# A nanobody against a Spirosoma response regulator

The nanobody covers a mostly helical surface of a response regulator from Spirosoma. A run of acidic residues lies at one end, aromatic and other nonpolar side chains follow along a helix, and a loop from later in the chain borders them. Nothing here is measured: all structures and effects on binding are model predictions.

Target sequence: MIDTPTPWIALLDDDEDDFMFWQYGFDNWAKTISLKWFVSAESFLGEAAKAANRPTAIVLDGVVPTDDQEAWLTTFLGHVCCQNIPVFMLSGQFNQEQQQRFLALGASGYLVKPTSFQELQDIILKVVDKQGPPVASL

Starting nanobody: EVQLVESGGGLVQAGESLRLSCAASGSLSNVYLMGWYRQPPGKQREGVAAIYFDIVPVYAESVKGRFAISKANAKNTVYLQMNSLRPEDTAVYYCKVKVGGKRYWGQGTQVTVSS

In silico complex, binder last:
Amino acid sequence: MIDTPTPWIALLDDDEDDFMFWQYGFDNWAKTISLKWFVSAESFLGEAAKAANRPTAIVLDGVVPTDDQEAWLTTFLGHVCCQNIPVFMLSGQFNQEQQQRFLALGASGYLVKPTSFQELQDIILKVVDKQGPPVASL
Amino acid sequence: EVQLVESGGGLVQAGESLRLSCAASGSLSNVYLMGWYRQPPGKQREGVAAIYFDIVPVYAESVKGRFAISKANAKNTVYLQMNSLRPEDTAVYYCKVKVGGKRYWGQGTQVTVSS
């Protein structure tokens, strides 16, 4: 029997409503993957420095005290914790210009916050299917 | 433009049950969630249970199996049935509605569970 650390995905979002809904989704469709919730980028970086394994993906929405998604995306992509780890950007509504900017900066995906059970399922399955770097198809 | 009225709090003994209700009025088309948060003494407010999109009940781990959330859509009223209450469930319970990108909170109702 081999003990391996549980794979985990970071949710960086300052809204507990989002976390509760995502956790519900993980409990239903990604039971073998831990979801860890962070309201600040600093608390995430602290956990990543201590954890036994790197996150398999990062989902980035809004964090305190700074809510500059492009700056945090760039920071994570260059940070030793998180090189080659897919970063998915989460937005409250679709914006094509924003999508283009995030993808050009190196995001692995652009997600719109789910407004239904089916949309939540689709998003979680997309994020867990892209656990390994590099992501070849999309 | 959304008003929330909570009721049903009180003092009960451990192991007993209590039912909270929250009546919502106002502009309630396409509600993202209706549910319950609580603030225990000296602690941060935390999520308890909510119904997302009028369909999906979601629970905090600490209350799964003991609490049940339901909604009477005709009355725009959400209920929290709290069974097997414990002293650590003591808190002010707040109703929350999220609709149209805005969050609305009730006034809070005290629940006190004595041993």

Numbering is sequential along each chain and follows no antibody scheme. Each design is made from the best one so far, called the reference, and compared with it.

## Leu33 to Phe

Changing Leu33 to Phe in CDR1 is predicted to weaken binding. The leucine rests against target Asp17, whereas the variant cannot be placed reliably on the target. A larger nonpolar ring may be a poor neighbour for that carboxylate. The starting nanobody remains the reference.

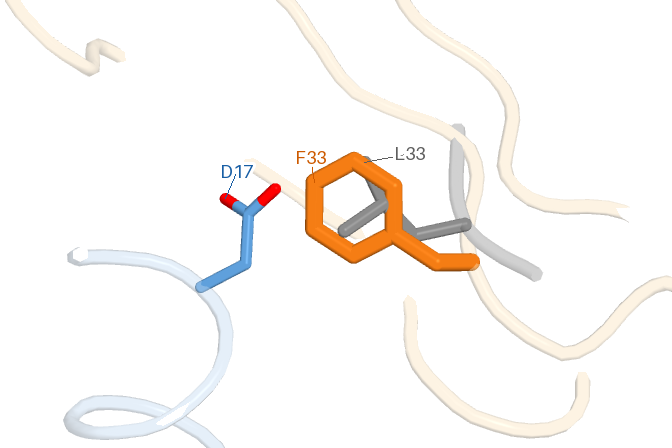
Leu33 to Phe beside target Asp17, with the old side chain in gray, the new one in orange and the target in blue. The close-ups each come from a single predicted structure, whose polar contacts are dashed; the text counts only contacts that most of the models share.

## Phe53 to Ile and Arg103 to Phe

The design with Phe53 to Ile in CDR2 and Arg103 to Phe in CDR3 is inferior by the score. In the reference, Phe53 lies against target Phe21, Thr115 and Ser116, and Arg103 forms a salt bridge with target Asp15. The new pose is uncertain, and either the lost ring or the lost charge could be responsible. Neither substitution is kept.

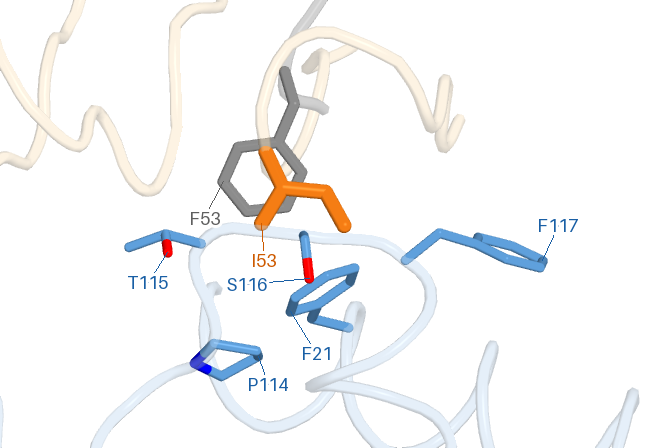
Phe53 to Ile, with target Phe21 and Pro114 through Phe117.

## Tyr32 to Trp

Tyr32 to Trp, in CDR1, is predicted to weaken binding and is dropped. The tyrosine only grazes target Asp18, Phe21 and Pro114. A larger ring might reach further, but no dependable pose emerges, so the contacts leave the result unexplained.

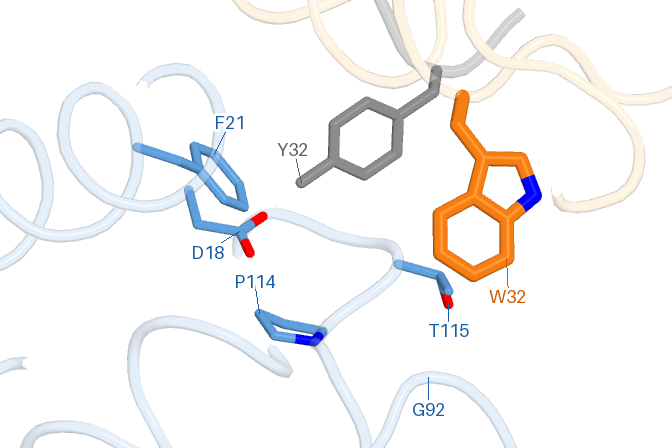
Tyr32 to Trp near target Asp18, Phe21, Pro114 and Thr115.

## Tyr52 to Phe

By the score, Tyr52 to Phe in CDR2 is inferior to the reference. The tyrosine leans on target Phe21 and hydrogen bonds to the backbone of target Asp17. Phenylalanine keeps the ring but lacks the hydroxyl, so losing that bond is a plausible cost, although the variant's placement is unresolved. Tyr52 stays.

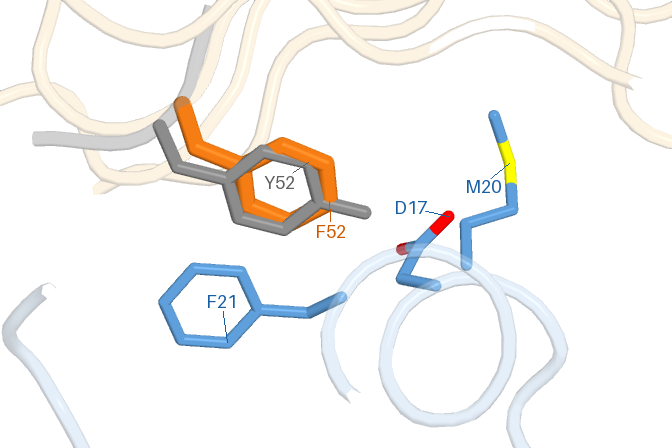
Tyr52 to Phe, with target Asp17, Met20 and Phe21.

## Val56 to Phe and Lys98 to Arg

Together, Val56 to Phe in CDR2 and Lys98 to Arg in CDR3 are predicted to weaken binding. The valine sits against target Tyr24 and Phe117, while the lysine pairs with target Asp15 and Asp17. Both replacements keep the general chemistry and add bulk. Crowding is possible, but no trustworthy pose confirms it, and both are discarded.

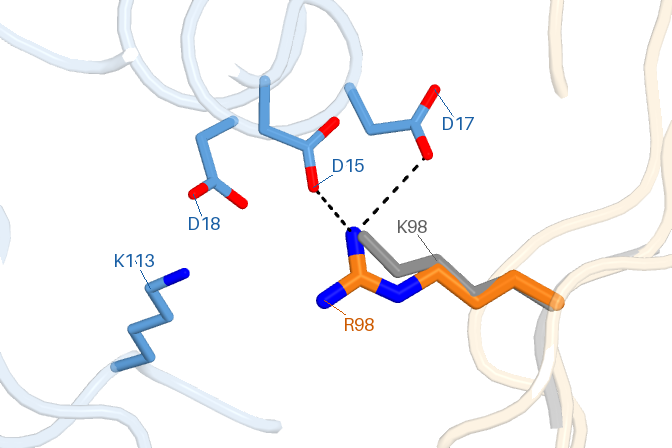
Lys98 to Arg among target Asp15, Asp17, Asp18 and Lys113.

## Tyr52 to His

Tyr52 to His gives a design that is inferior by the score. Histidine can form hydrogen bonds, but it may be too short to both cover target Phe21 and reach the Asp17 backbone as tyrosine does. Its own contacts cannot be assigned, and the reference stands.

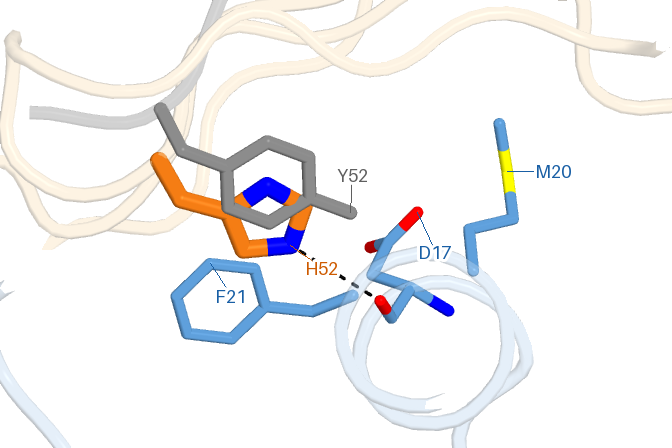
Tyr52 to His beside target Asp17, Met20 and Phe21.

## Leu33 to Lys and Tyr52 to Trp

Combining Leu33 to Lys with Tyr52 to Trp is predicted to weaken binding. Both original residues touch target Asp17. Lysine could in principle pair with that acid, but two larger side chains may compete for the space around it. The modelled complex is too uncertain to tell, and the pair is set aside.

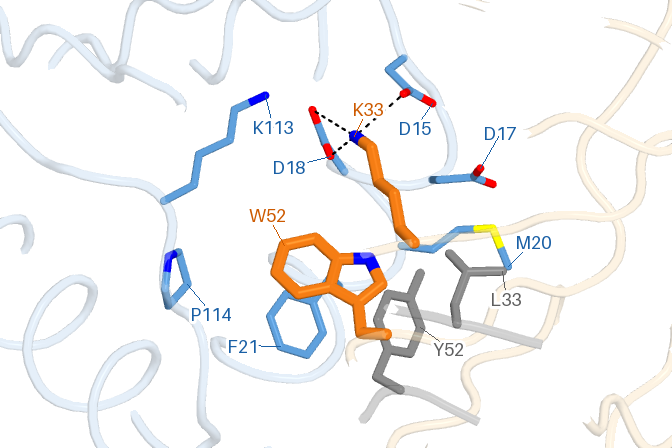
Leu33 to Lys and Tyr52 to Trp, with target residues including Asp17, Asp18 and Phe21.

## Tyr52 to Trp and Val56 to Phe

With Tyr52 to Trp and Val56 to Phe, the nanobody is inferior by the score. These CDR2 positions originally meet the target's aromatic patch of Phe21, Tyr24 and Phe117. Larger rings there yield no convincing pose, perhaps because they overfill the contact. Neither is carried forward.

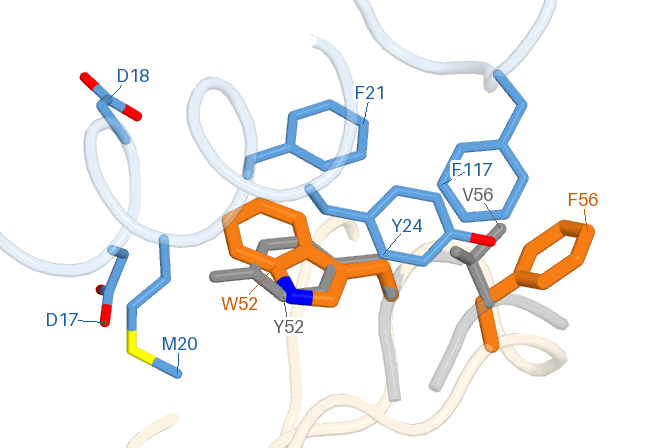
Tyr52 to Trp and Val56 to Phe near target Asp17, Phe21, Tyr24 and Phe117.

## Leu33 to Ser and Asp54 to Gly

Leu33 to Ser, made alongside Asp54 to Gly in CDR2, is predicted to strengthen binding. Serine hydrogen bonds to target Asp17, which leucine merely touches, while binder Lys98 loses its salt bridge to that residue. Position 54 has no consistent target contact before or after.

A small hydrogen bond donor plausibly suits the carboxylate better than a bulky side chain. Glycine may also help by freeing the loop or removing a negative charge, so the credit cannot be divided. This design becomes the reference.

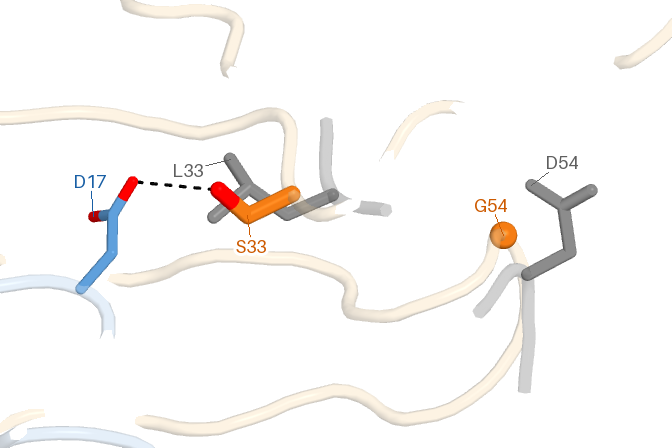
Leu33 to Ser and Asp54 to Gly, with target Asp17.

## Lys98 to Asp

The charge reversal Lys98 to Asp is superior by the score and is kept. In the reference, the lysine lies against target Asp15 and forms salt bridges with Asp15 and Asp18, but it also approaches the positive target Lys113. Aspartate gives up the bridges, escapes that repulsion and meets a like charge of its own in Asp15.

Elsewhere, binder Tyr37 gains a hydrogen bond to the backbone of target Glu16. Binder Tyr52 gains bonds to the side chain and backbone of target Asp18, while losing its packing against Asp17. The bonds from binder Tyr32 to target Asp18 and from binder Ser33 to target Asp17 disappear. The benefit may come from this rearrangement or from relief near Lys113, since the lost bridges alone would suggest the opposite outcome.

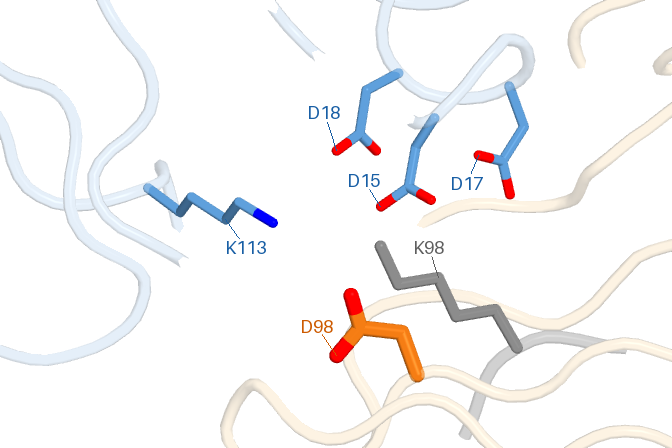
Lys98 to Asp among target Asp15, Asp17, Asp18 and Lys113.

## Ile55 to Asp

In CDR2, Ile55 to Asp is predicted to strengthen binding. Neither residue makes a lasting contact with the target, so the interface offers no direct explanation. A polar side chain may simply suit this part of the loop. Asp55 joins the reference.

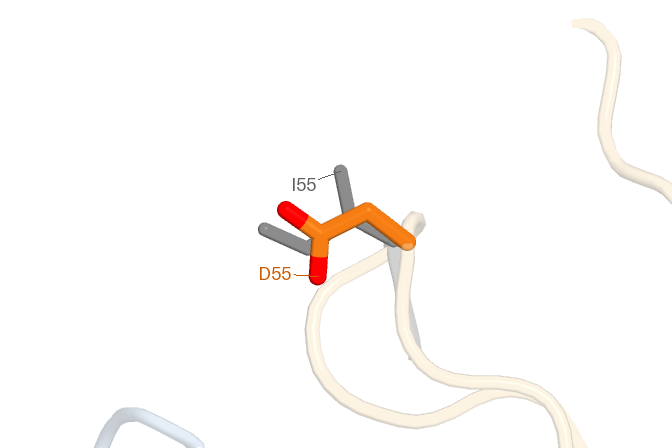
Ile55 to Asp, with no target residue close enough to be drawn.

## Tyr52 to Ser

Tyr52 to Ser is far inferior by the score. Serine still touches target Phe21, but the hydrogen bonds to target Asp17 and Asp18 vanish. Binder Ser33 and Ala50 now also meet Phe21, and binder Tyr37 bonds to target Asp15. These gains apparently fail to compensate in this setting, and the reference is unchanged.

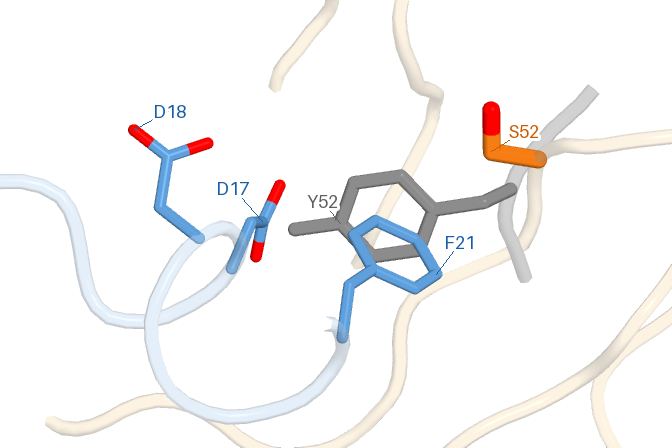
Tyr52 to Ser beside target Asp17, Asp18 and Phe21.

## Phe53 to Asn and Val58 to Thr

Two CDR2 substitutions, Phe53 to Asn and Val58 to Thr, are predicted to weaken binding greatly. Phe53 covers target Phe21 and the loop from Pro114 to Ser116, while Val58 fits against target Met20, Phe21 and Tyr24. The variant has no reliable pose. More polar side chains probably suit this largely nonpolar surface poorly, though their effects cannot be separated. Both are dropped.

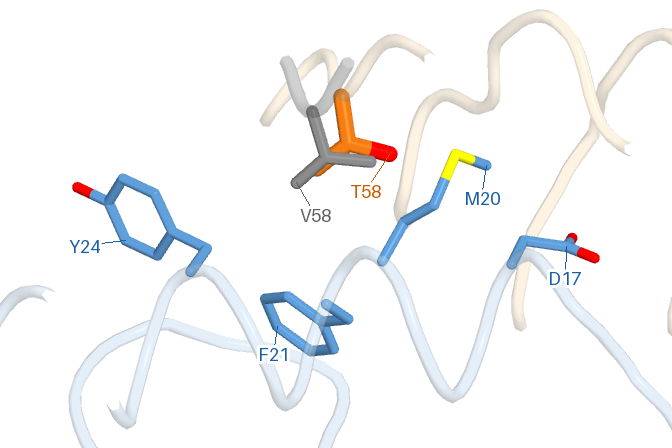
Val58 to Thr, with target Asp17, Met20, Phe21 and Tyr24.

## Phe53 to Trp and Val58 to Asp

Pairing Phe53 to Trp with Val58 to Asp leaves the design far inferior by the score, and it is not kept. The original residues both touch target Phe21, and the new contacts are uncertain. Burying a carboxylate against target Met20 and Tyr24 would be costly, and tryptophan may also crowd the target loop.

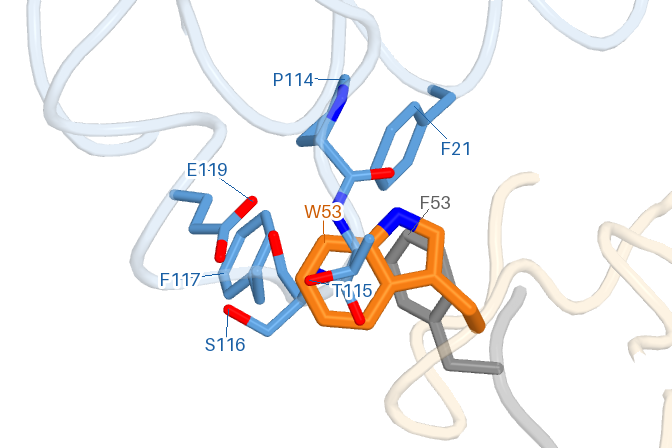
Phe53 to Trp laid onto the reference pose, near target Phe21 and Pro114 through Phe117.

## Tyr52 to Ser and Val58 to Ala

Tyr52 to Ser together with Val58 to Ala is predicted to strengthen binding, and both are kept. Ser52 gives up the bonds to target Asp17 and Asp18 and stays against Phe21, but now touches target Thr115 and bonds to its backbone. Ala58 retains target Met20 and Phe21 while releasing Tyr24.

Binder Tyr32 regains its bond to target Asp18 and settles against Phe21 and Thr115. In exchange, binder Phe53 leaves target Phe21 and Pro114, and binder Tyr37 loses its bond to the target Glu16 backbone.

Ser52 alone fares much worse from the same reference, so Ala58 makes the difference when serine is present. Shortening both side chains may let the nanobody settle toward the target loop. Ala58 alone is untested.

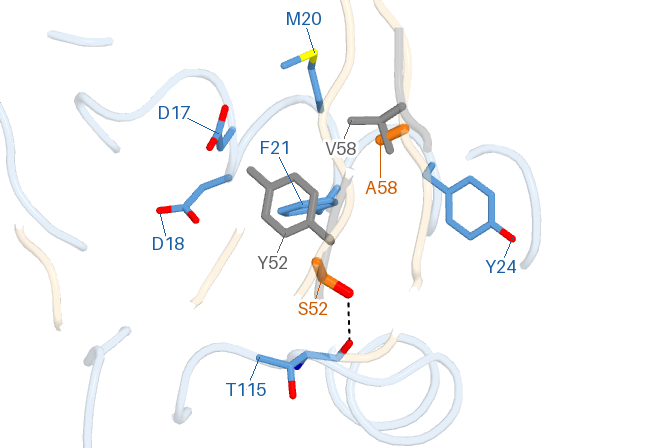
Tyr52 to Ser and Val58 to Ala, with target residues including Met20, Phe21, Tyr24 and Thr115.

## The combined substitutions

The best design carries Leu33 to Ser, Tyr52 to Ser, Asp54 to Gly, Ile55 to Asp, Val58 to Ala and Lys98 to Asp. It is far superior to the start by the score, and its interface is predicted with confidence.

Final nanobody: EVQLVESGGGLVQAGESLRLSCAASGSLSNVYSMGWYRQPPGKQREGVAAISFGDVPAYAESVKGRFAISKANAKNTVYLQMNSLRPEDTAVYYCKVDVGGKRYWGQGTQVTVSS

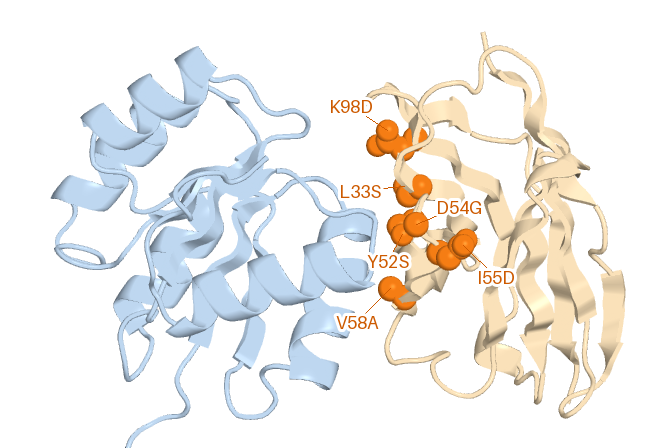
The whole final complex, with the target in pale blue, the binder in pale orange and the substituted side chains as orange spheres.

## What this target wants from a binder

At the target's acidic run, Asp14 to Asp18, the predictions favor hydrogen bond donors and well-placed positive charges. Binder Tyr32, Ser33, Tyr37 and the Gly47 backbone supply hydrogen bonds, and Lys96 and Arg103 supply salt bridges. Positive charge is not favored everywhere: binder position 98, near target Lys113, does better as aspartate. Further along the helix, binder Lys64 pairs with target Asp27.

Over target Met20, Phe21, Tyr24 and Phe117, the favored side chains are compact and nonpolar, as in binder Ala50, Val56, Pro57 and Ala58. Target Thr115 is held by binder Tyr32, Ser52, Phe53 and the Gly54 backbone.

The predictions discourage larger residues at binder positions 32 and 33. Added bulk at 52 and 56 and polar residues at 58 also look unfavorable, though that evidence comes only from paired substitutions. Ser52 is favored only together with Ala58, and while Val58 remains, tyrosine is the best residue tried at 52.